# Fitting an antibody Fv to a bacterial sulfur carrier protein

The starting design is an antibody Fv set against the sulfur carrier subunit of bacterial molybdopterin synthase. VH covers the target's strands, VL rests on its helices, and both reach its C-terminal tail.

Target: MKIKLLGFGIVREIFGNQSIEIDVDEGLTVSGLRGVLETKYPKMMSLKSYMIALDEEYADENQEISNLHEIAVIPPVSGG

Starting design: VH: QVQLVQSGAEVKKPGSSVKVSCKASGGNARYTIDSWVRQAPGQGLEYLGWIFMVIGKTKYNEKFKGRVTITADKSTSTAYMELSSLRSEDTAVYYCARIDLDTVDDEDPLYWGQGTMVTVSS VL: DVVMTQSPLSLPVTLGQPASISCRSSQSIDFDDILTFFYWFQQRPGQSPRRLIYKASERDSGVPDRFSGSGSGTDFTLKISRVEAEDVGVYYCMQSLDFPPTFGQGTKLEIK

Predicted starting complex, target first:
């Protein structure tokens, strides 16, 4: 399935765009998505603790994602 | 235009707690990071922690050893900072600041509250 | 924590003359070749801080072009090409690469 990811701050810079589309397997979890992102964009591993939100809500690492989710990837941001 | 309005000045005794509010009005950003920074009289700036408003995730400066708690009420666009076990050295102006991540520009807008004076004295 | 060291701490300047403030970090705050997590803030007397510079050299919206930032790695500079009366205040550098974000001690700019 194709999913759309929104990148903010430094994540937007790493993606090279505000949003990206990637092909993933059905049943992919949030933790699995981190693995896909870090493989496709190795610089994501340097961020330590970026956050993933689904439809503007907290998502458990075991939660499955779908192509209907709004997926936001947010860096570990501080003050400024 | 976004405005951050903080609760009023407080005078507290050592050992007590204080809770400062920061209400945002205007704007419609979906993704924001709200931070807390303090400034003791005649001193520099010190970072306390942040909250990612949409999901309520927080991170705290370990200097405060669990004395700081940051919470949010998403429905009113309000963040709260609570500092417990107050000491005289906690006397400072406490600022909230908001970064709006939901922008297409290279610059993420930064807004500041007006500051809240907290005085800790016996 | 990353230590940010400013110089000078007090900066009296004649109106209309240039000013320069230095900031050194205890470790590099570059994020590879992508960007630098370095900022300059201005705090006018009695006011909240205001961001002047982000990414070491980018001016924030509404900041006059007489302000410029430069540097990378551990050494950074804020320059004011021609100091005006409204520039009086305290200037802080800040890094946000390593949590917690940390500020320099401040440089108090005064008109002499």
């Amino acid at each position: 399935m194709k999913i759309k990811l929104l990148g903010f701050g430094i994540v937007r810079e790493i993606f090279g765009n505000q949003s990206i589309e990637i092909d993933v397997d059905e049943g992919l979890t949030v933790s699995g998505l981190r693995g896909v992102l870090e493989t496709k964009y190795p610089k994501m591993m340097s961020l330590k603790s970026y956050m993933i939100a689904l439809d503007e809500e907290y998502a458990d690492e075991n939660q499955e994602i779908s192509n209907l989710h709004e997926i936001a990837v947010i860096p570990p941001v501080s003050g400024g | 235009q976004v405005q951050l309005v903080q609760s009023g000045a407080e005078v507290k005794k050592p050992g007590s707690s204080v809770k400062v509010s920061c209400k945002a009005s205007g704007g419609n950003a979906r993704y924001t990071i709200d931070s807390w920074v303090r400034q003791a009289p005649g001193q520099g700036l010190e970072y306390l922690g942040w909250i990612f408003m949409v999901i309520g995730k927080t991170k705290y400066n370990e200097k405060f050893k669990g004395r700081v708690t940051i919470t949010a009420d998403k429905s009113t666009s309000t963040a709260y900072m609570e500092l417990s076990s107050l000491r005289s050295e906690d006397t400072a102006v406490y600022y909230c600041a908001r970064i709006d991540l939901d922008t297409v520009d290279d610059e993420d807008p930064l807004y500041w509250g007006q500051g809240t004076m907290v005085t800790v004295s016996s | 924590d990353v230590v940010m060291t400013q110089s000078p701490l007090s900066l009296p300047v004649t109106l209309g003359q240039p000013a320069s403030i230095s900031c050194r970090s205890s470790q590099s705050i570059d994020f590879d070749d992508i960007l630098t997590f370095f900022y300059w803030f201005q705090q006018r007397p009695g006011q909240s801080p205001r961001r002047l510079i982000y990414k070491a050299s980018e001016r924030d919206s509404g900041v006059p072009d007489r302000f410029s930032g430069s540097g990378s790695g551990t050494d950074f500079t804020l320059k004011i090409s021609r100091v005006e009366a409204e520039d009086v205040g305290v200037y802080y550098c800040m890094q946000s690469l390593d949590f917690p974000p940390t500020f320099g001690q401040g440089t108090k700019l005064e008109i002499k």

Binder residues are marked VH or VL and numbered sequentially along each chain; unmarked residues are the target's. Every structure and every effect on binding here comes from computation, not measurement.

At the start, VH Tyr31 lies on Phe8, Ala72 and Ile74 and hydrogen-bonds to Glu70, while VH Arg30 forms salt bridges with Glu56 and Glu70. VH Phe52 covers Met51 and Ile74, and VL Phe31 sits against Ile10, Ser46 and Leu47.

## 1. CDR-H2, H3 and L3

Is a variant with VH Phe52 to Leu, VH Lys57 to Ile, VH Asp108 to Tyr and VL Pro101 to Ser going to bind worse? No, it is predicted to bind about equally, and the starting design stays.

VH Tyr108 replaces a salt bridge to Arg12 with packing and hydrogen bonds at Gly9 and Arg12, and VL Ser101 hydrogen-bonds to the Ser78 backbone. VH Ile57 adds Tyr58, but the smaller VH Leu52 loses Met51. Gains and losses may cancel.

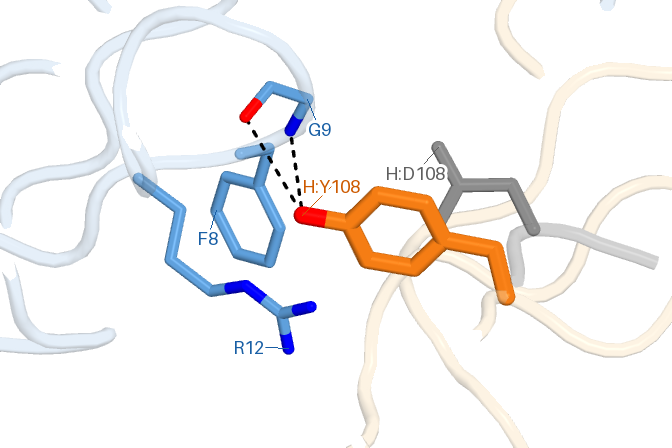
VH Asp108 to Tyr, old side chain gray and new orange, with the target's Phe8, Gly9 and Arg12 in blue. Each close-up shows one of several predicted models, with close polar atoms joined by dashes; the discussion ignores those that don't recur across predictions.

## 2. CDR-H1 and H3

Does binding rise after VH Ile33 to Pro and VH Asp102 to Glu? Yes, predicted binding rises, and both mutations are carried forward.

VH Pro33 keeps the contact with Val77. VH Glu102, one methylene longer, rests on Phe8, which the aspartate only grazed. VH Leu101 gains Pro75 and VH Phe52 gains Val77, although a few other contacts lapse. Longer reach or a stiffer loop could be responsible.

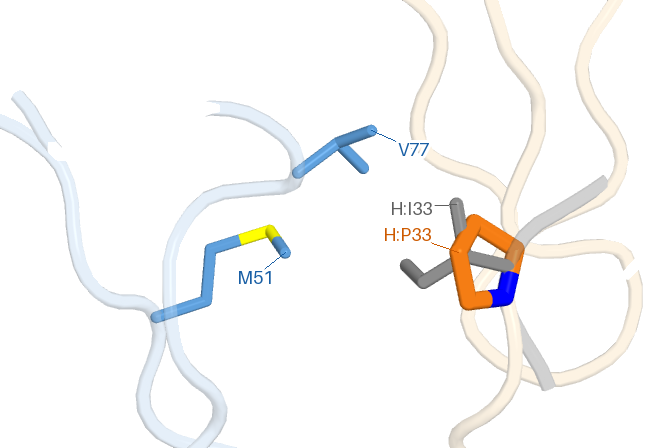
VH Ile33 to Pro, with the target's Met51 and Val77.

## 3. CDR-H3

Would you expect VH Leu101 to Ile and VH Asp108 to Glu to help engage the target? No, they are predicted to hinder engagement and are set aside.

VH Ile101 leaves Pro75, VH Glu108 lacks the salt bridge to Arg12, and VH Glu102 comes off Phe8. Isoleucine branches closer to the backbone than leucine, which may not suit this loop.

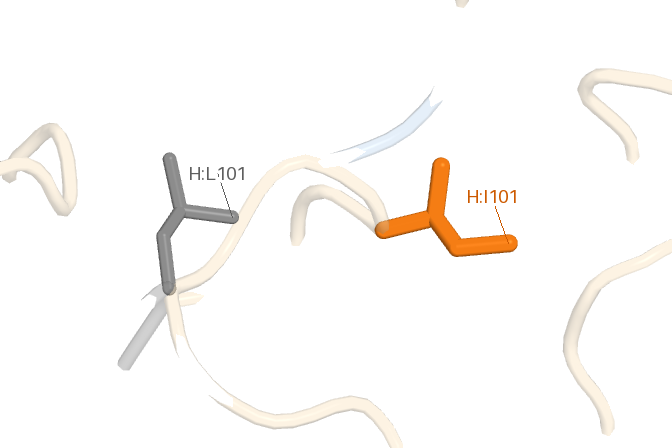
VH Leu101 to Ile, with the old binder laid onto the new pose.

## 4. CDR-H2, H3 and L1

What happens to affinity with VH Ile55 to Leu, VH Lys57 to Arg, VH Asp108 to Glu and VL Ile34 to Leu? Predicted affinity rises, making this the best design so far.

VL Leu34 adds a hydrophobic contact with Ile10 while keeping Lys43. VH Arg57 lies on Met51 and Tyr58 as lysine did, whereas VH Leu55 drops those two and keeps Glu57. VH Glu108 again forfeits the Arg12 salt bridge, suggesting that the bridge is dispensable and VH Ile101 was the likelier problem in variant 3.

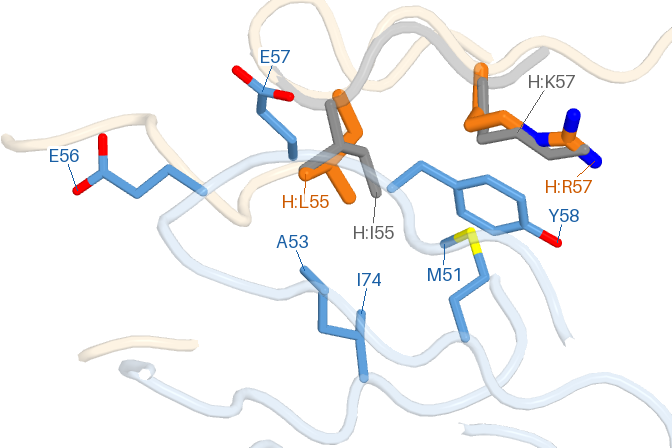
VH Ile55 to Leu and VH Lys57 to Arg, with the target's Met51, Glu57 and Tyr58.

## 5. CDR-H1, H3 and L1

Will VH Arg30 to Tyr, VH Ser35 to Arg, VH Glu108 to Arg and VL Phe31 to Tyr make binding worse? Yes, far worse in the prediction, so none is kept.

Neutral VH Tyr30 loses the salt bridges to Glu56 and Glu70. VH Arg35 newly reaches Ser78 and Gly80, VH Arg108 finds no stable partner, and VL Tyr31 adds Lys43. The Fv also docks differently, perhaps because the charge pairing is gone or the tail is crowded.

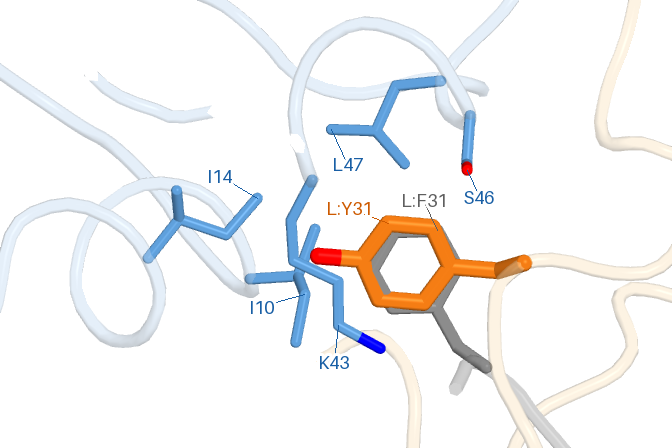
VL Phe31 to Tyr, with the target's Ile10, Ile14, Lys43, Ser46 and Leu47.

## 6. CDR-H1, H2 and L1

Does binding rise after VH Tyr31 to Trp, VH Trp50 to Met, VH Arg57 to Ile and VL Leu34 to Met? No, computed binding falls sharply, and the variant is dropped.

No reliable pose emerges, so the new contacts are unknown. VH Tyr31 had combined ring packing with a hydrogen bond to Glu70, and VH Trp50 had covered Val77. Resizing either could spoil the fit.

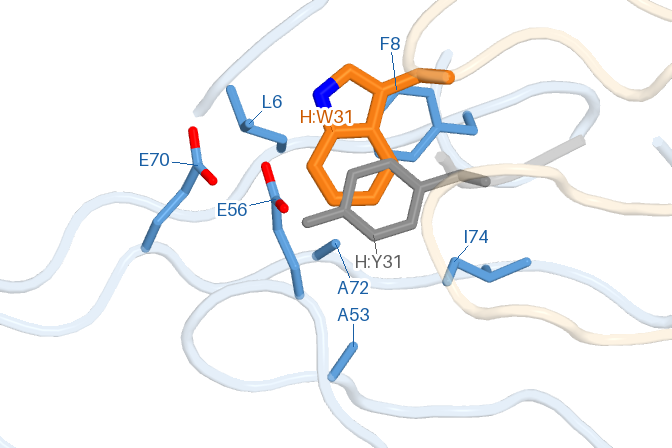
VH Tyr31 to Trp, with the target's Phe8, Glu56, Glu70, Ala72 and Ile74.

## 7. CDR-H2, H3 and L3

Should VH Leu55 to Val, VH Glu102 to Arg, VH Thr103 to Asn and VL Met94 to Leu help engagement? No, they are expected to hinder it greatly and are discarded.

The replaced VH residues touched Glu57, Phe8 and Arg12, respectively. Reversing a charge in the loop near Arg12 might cause repulsion, but the complex is too uncertain to show a cause.

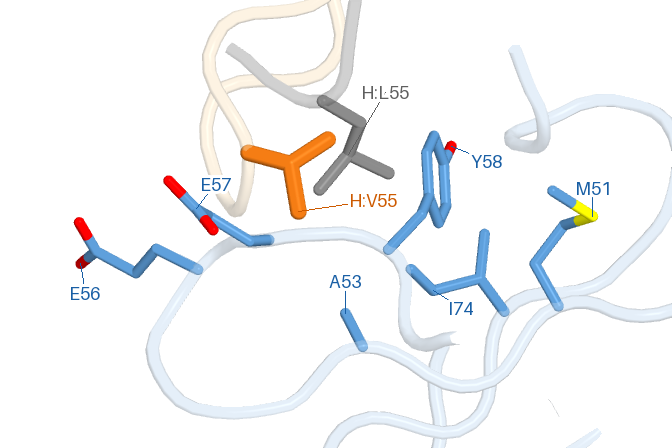
VH Leu55 to Val, with the target's Met51, Glu57 and Tyr58.

## 8. The VH loops and CDR-L1

What becomes of affinity with VH Ser35 to Thr, VH Phe52 to Asp, VH Thr103 to Arg and VL Phe31 to Trp? Modelled affinity drops steeply, and variant 4 remains the best design so far.

Again the Fv cannot be placed with confidence. VH Phe52 had covered Met51, Ile74 and Val77, and burying a carboxylate on that oily patch would probably be costly. The other mutations may contribute.

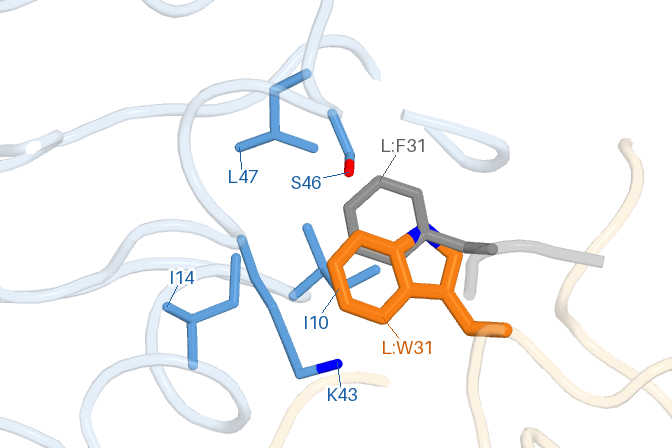
VL Phe31 to Trp, with the target's Ile10, Ile14, Ser46 and Leu47.

## 9. CDR-H1, L1 and L3

Is a variant with VH Arg30 to Lys, VL Leu35 to Tyr, VL Ser96 to Leu and VL Phe99 to Asn going to bind worse? Yes, it is predicted to, and it is not kept.

VH Lys30 preserves both salt bridges, and VL Tyr35 stays on Ile10. The cost may lie near the tail: VL Leu96 trades a hydrogen bond to Ser78 for packing, VL Asn99 loses a faint touch there, and VH Leu101 leaves Pro75.

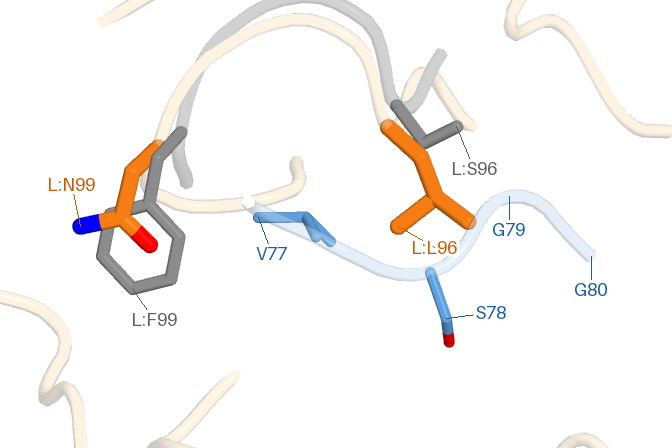
VL Ser96 to Leu and VL Phe99 to Asn, with the target's Val77 through Gly80.

## 10. CDR-H1, H2 and L1

Does binding rise after VH Tyr31 to Met, VH Leu55 to Tyr and VL Phe37 to Val? No, predicted binding falls a long way, and all are rejected.

VH Met31 holds none of the tyrosine's contacts, and VL Val37 no longer reaches Ile10. In a shifted pose, VH Tyr55 takes over Phe8, Ala72 and Ile74, but without the Glu70 hydrogen bond. A ring supplied from another loop seems a poor substitute.

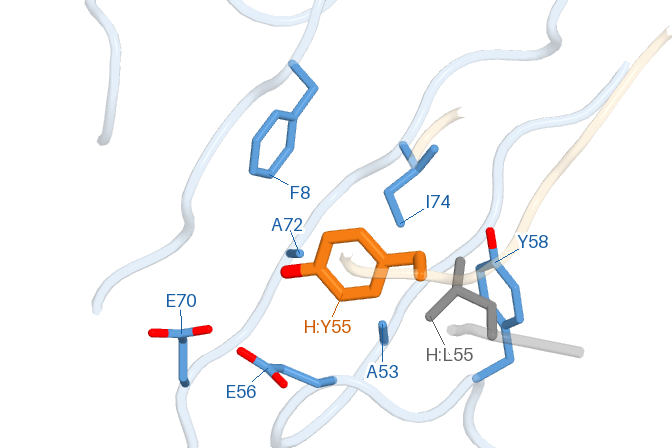
VH Leu55 to Tyr, with the target's Phe8, Tyr58, Glu70, Ala72 and Ile74.

## 11. CDR-H1, H3 and L3

Would you expect VH Pro33 to Val, VH Thr103 to Phe and VL Leu97 to Tyr to help? No, modelled engagement weakens, and the variant is set aside.

VH Val33 still meets Val77, and VL Tyr97 gains a backbone hydrogen bond with Gly79. VH Phe103 leans on Arg12 without the former backbone hydrogen bond. VH Phe52 loses Val77 and VH Leu101 loses Pro75, so looser hydrophobic packing may outweigh the gains.

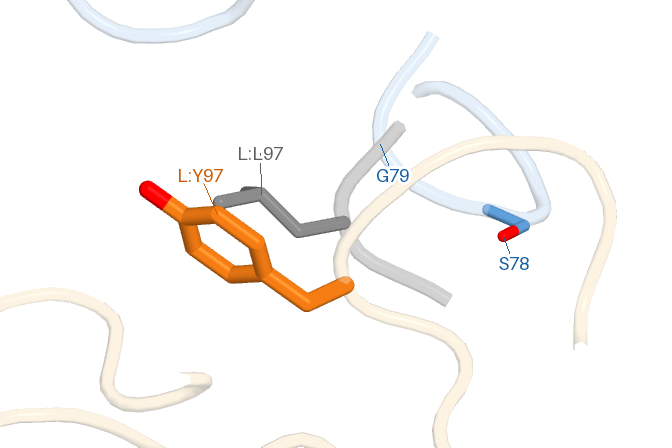
VL Leu97 to Tyr, with the target's Ser78 and Gly79.

## 12. CDR-H2, H3 and L1

What happens to affinity with VH Val54 to Asn, VH Glu108 to Gln and VL Leu34 to Tyr? Computed affinity holds about steady, so variant 4 stays.

Both VH positions were peripheral, though VH Gln108 now settles on Gly9. VL Tyr34 gives up Ile10 and Lys43, while VH Val104 picks up Gln18. These exchanges may offset one another.

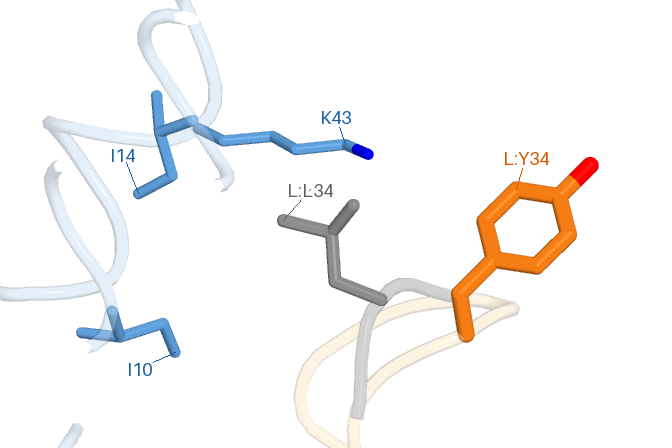
VL Leu34 to Tyr, with the target's Ile10, Ile14 and Lys43.

## 13. CDR-H2 and H3

Will VH Leu55 to Ile and VH Leu110 to Thr make binding worse? Yes, predicted binding is worse, and neither is kept.

VH Ile55 regains Met51 and Tyr58, and VH position 110 has no lasting target contact either way. Yet VH Leu101 loses Pro75 and VH Glu102 loses Phe8. The polar threonine might unsettle CDR-H3 indirectly, but it is not tested alone.

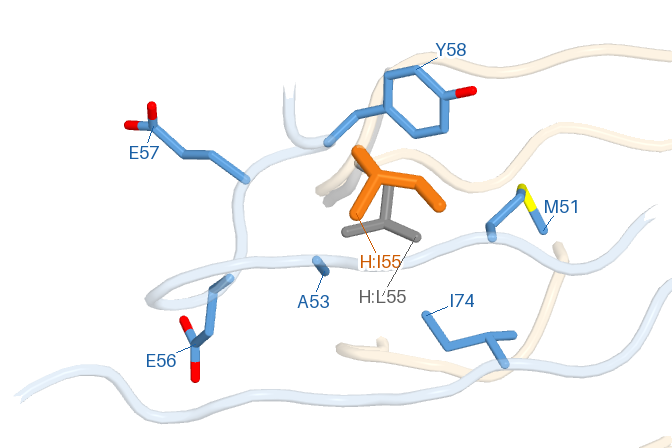
VH Leu55 to Ile, with the target's Met51, Glu57 and Tyr58.

## 14. CDR-H3 and L1

Does binding rise after VH Thr103 to Phe, VL Asp32 to Glu and VL Leu35 to Thr? Yes, it rises in the prediction, and this becomes the best design so far.

The longer VL Glu32 loses the Lys43 salt bridge but still lies against that residue and now hydrogen-bonds to Ser46. VL Thr35 keeps Ile10. Unlike in variant 11, VH Phe103 retains the backbone hydrogen bond to Arg12, so its effect probably depends on the accompanying mutations.

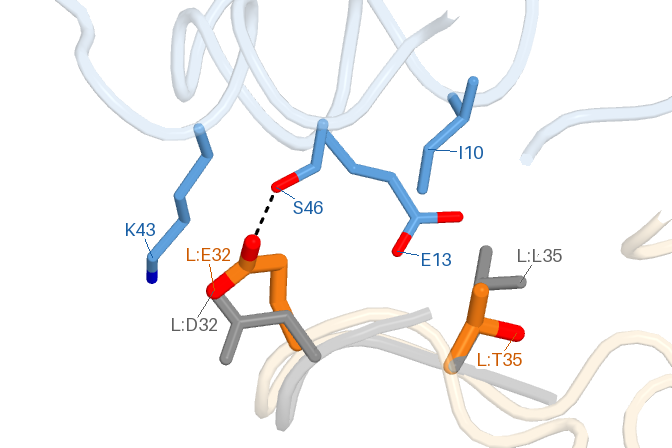
VL Asp32 to Glu and VL Leu35 to Thr, with the target's Ile10, Glu13, Lys43 and Ser46.

## 15. CDR-H2, H3 and L1

Should VH Val54 to Lys, VH Lys59 to His, VH Glu102 to Phe and VL Phe31 to Trp help engagement? No, they are predicted to hinder it severely and are dropped.

The mutated CDR-H2 positions remain largely out of contact, and VL Trp31 keeps the phenylalanine's partners. VH Phe102 abandons Phe8 for Ile10 and Pro75 through Ser78, while VH Leu101 loses Pro75. The bulky ring may displace its neighbour.

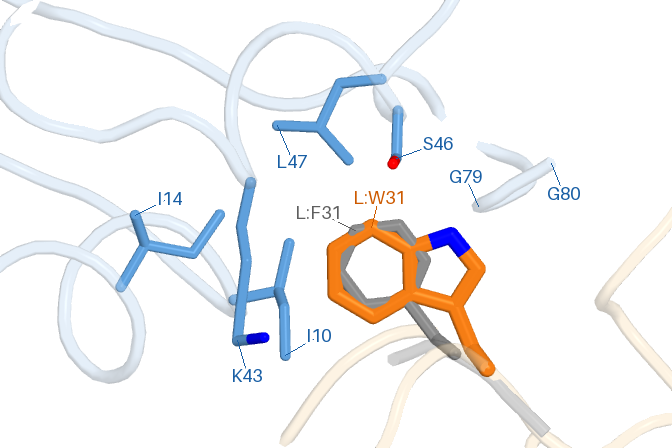
VL Phe31 to Trp, with the target's Ile10, Ile14, Ser46 and Leu47.

## 16. CDR-H2, H3 and L1

How does affinity respond to VH Phe52 to Met, VH Leu101 to Ile, VH Val104 to Glu and VL Asp30 to Val? Predicted affinity falls sharply, and none is carried forward.

VH Met52 keeps Met51 and Ile74 but misses Val77, and neither VH Glu104 nor VL Val30 holds the target. As in variant 3, VH Ile101 leaves Pro75 and VH Glu102 leaves Phe8, strengthening the inference that this loop prefers leucine.

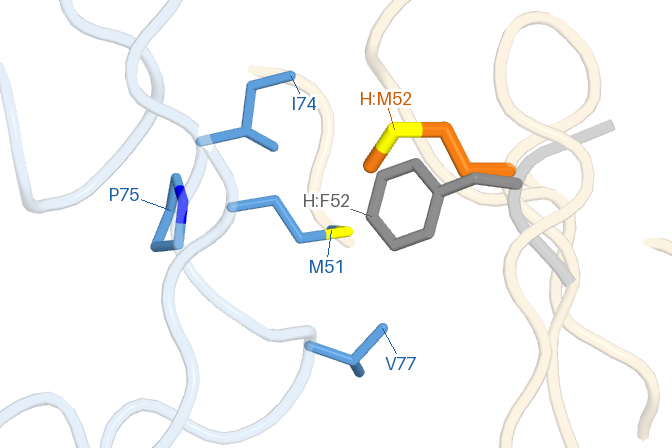
VH Phe52 to Met, with the target's Met51, Ile74, Pro75 and Val77.

## What this target wants

Variant 14 is the overall best, with a confidently modelled interface and far better predicted binding than the start. It accumulates the mutations of variants 2, 4 and 14.

Final design: VH: QVQLVQSGAEVKKPGSSVKVSCKASGGNARYTPDSWVRQAPGQGLEYLGWIFMVLGRTKYNEKFKGRVTITADKSTSTAYMELSSLRSEDTAVYYCARIDLEFVDDEEPLYWGQGTMVTVSS VL: DVVMTQSPLSLPVTLGQPASISCRSSQSIDFEDLTTFFYWFQQRPGQSPRRLIYKASERDSGVPDRFSGSGSGTDFTLKISRVEAEDVGVYYCMQSLDFPPTFGQGTKLEIK

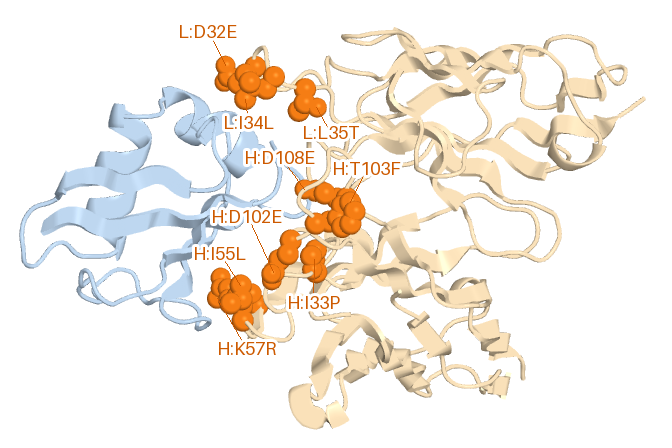
The final complex, target pale blue and binder pale orange, with side chains that differ from the start as orange spheres.

Because mutations came in groups, preferences at single positions are inferences. Over the strands, the predictions favor a positive charge at VH position 30 for Glu56 and Glu70, the ring and hydroxyl of VH Tyr31, and hydrophobic VH Phe52 across Met51, Ile74 and Val77. VH Pro33 adds packing on Val77, while VH Leu55 and VH Arg57 cover Met51 and Tyr58.

In CDR-H3, they favor VH Leu101 on Pro75 and VH Glu102 on Phe8, contacts whose loss repeatedly accompanies weaker predicted binding. On the helices, they favor aromatic VL Phe31 against Ile10, Ile14 and Leu47, with polar VL Glu32 reaching Ser46. CDR-L3 holds the terminal glycines through backbone hydrogen bonds.

The predictions argue against removing the VH Arg30 charge, replacing VH Tyr31, or introducing VH Asp52, VH Ile101, VH Arg102 or VH Phe102. They favor preserving this core over adding new contacts at its expense.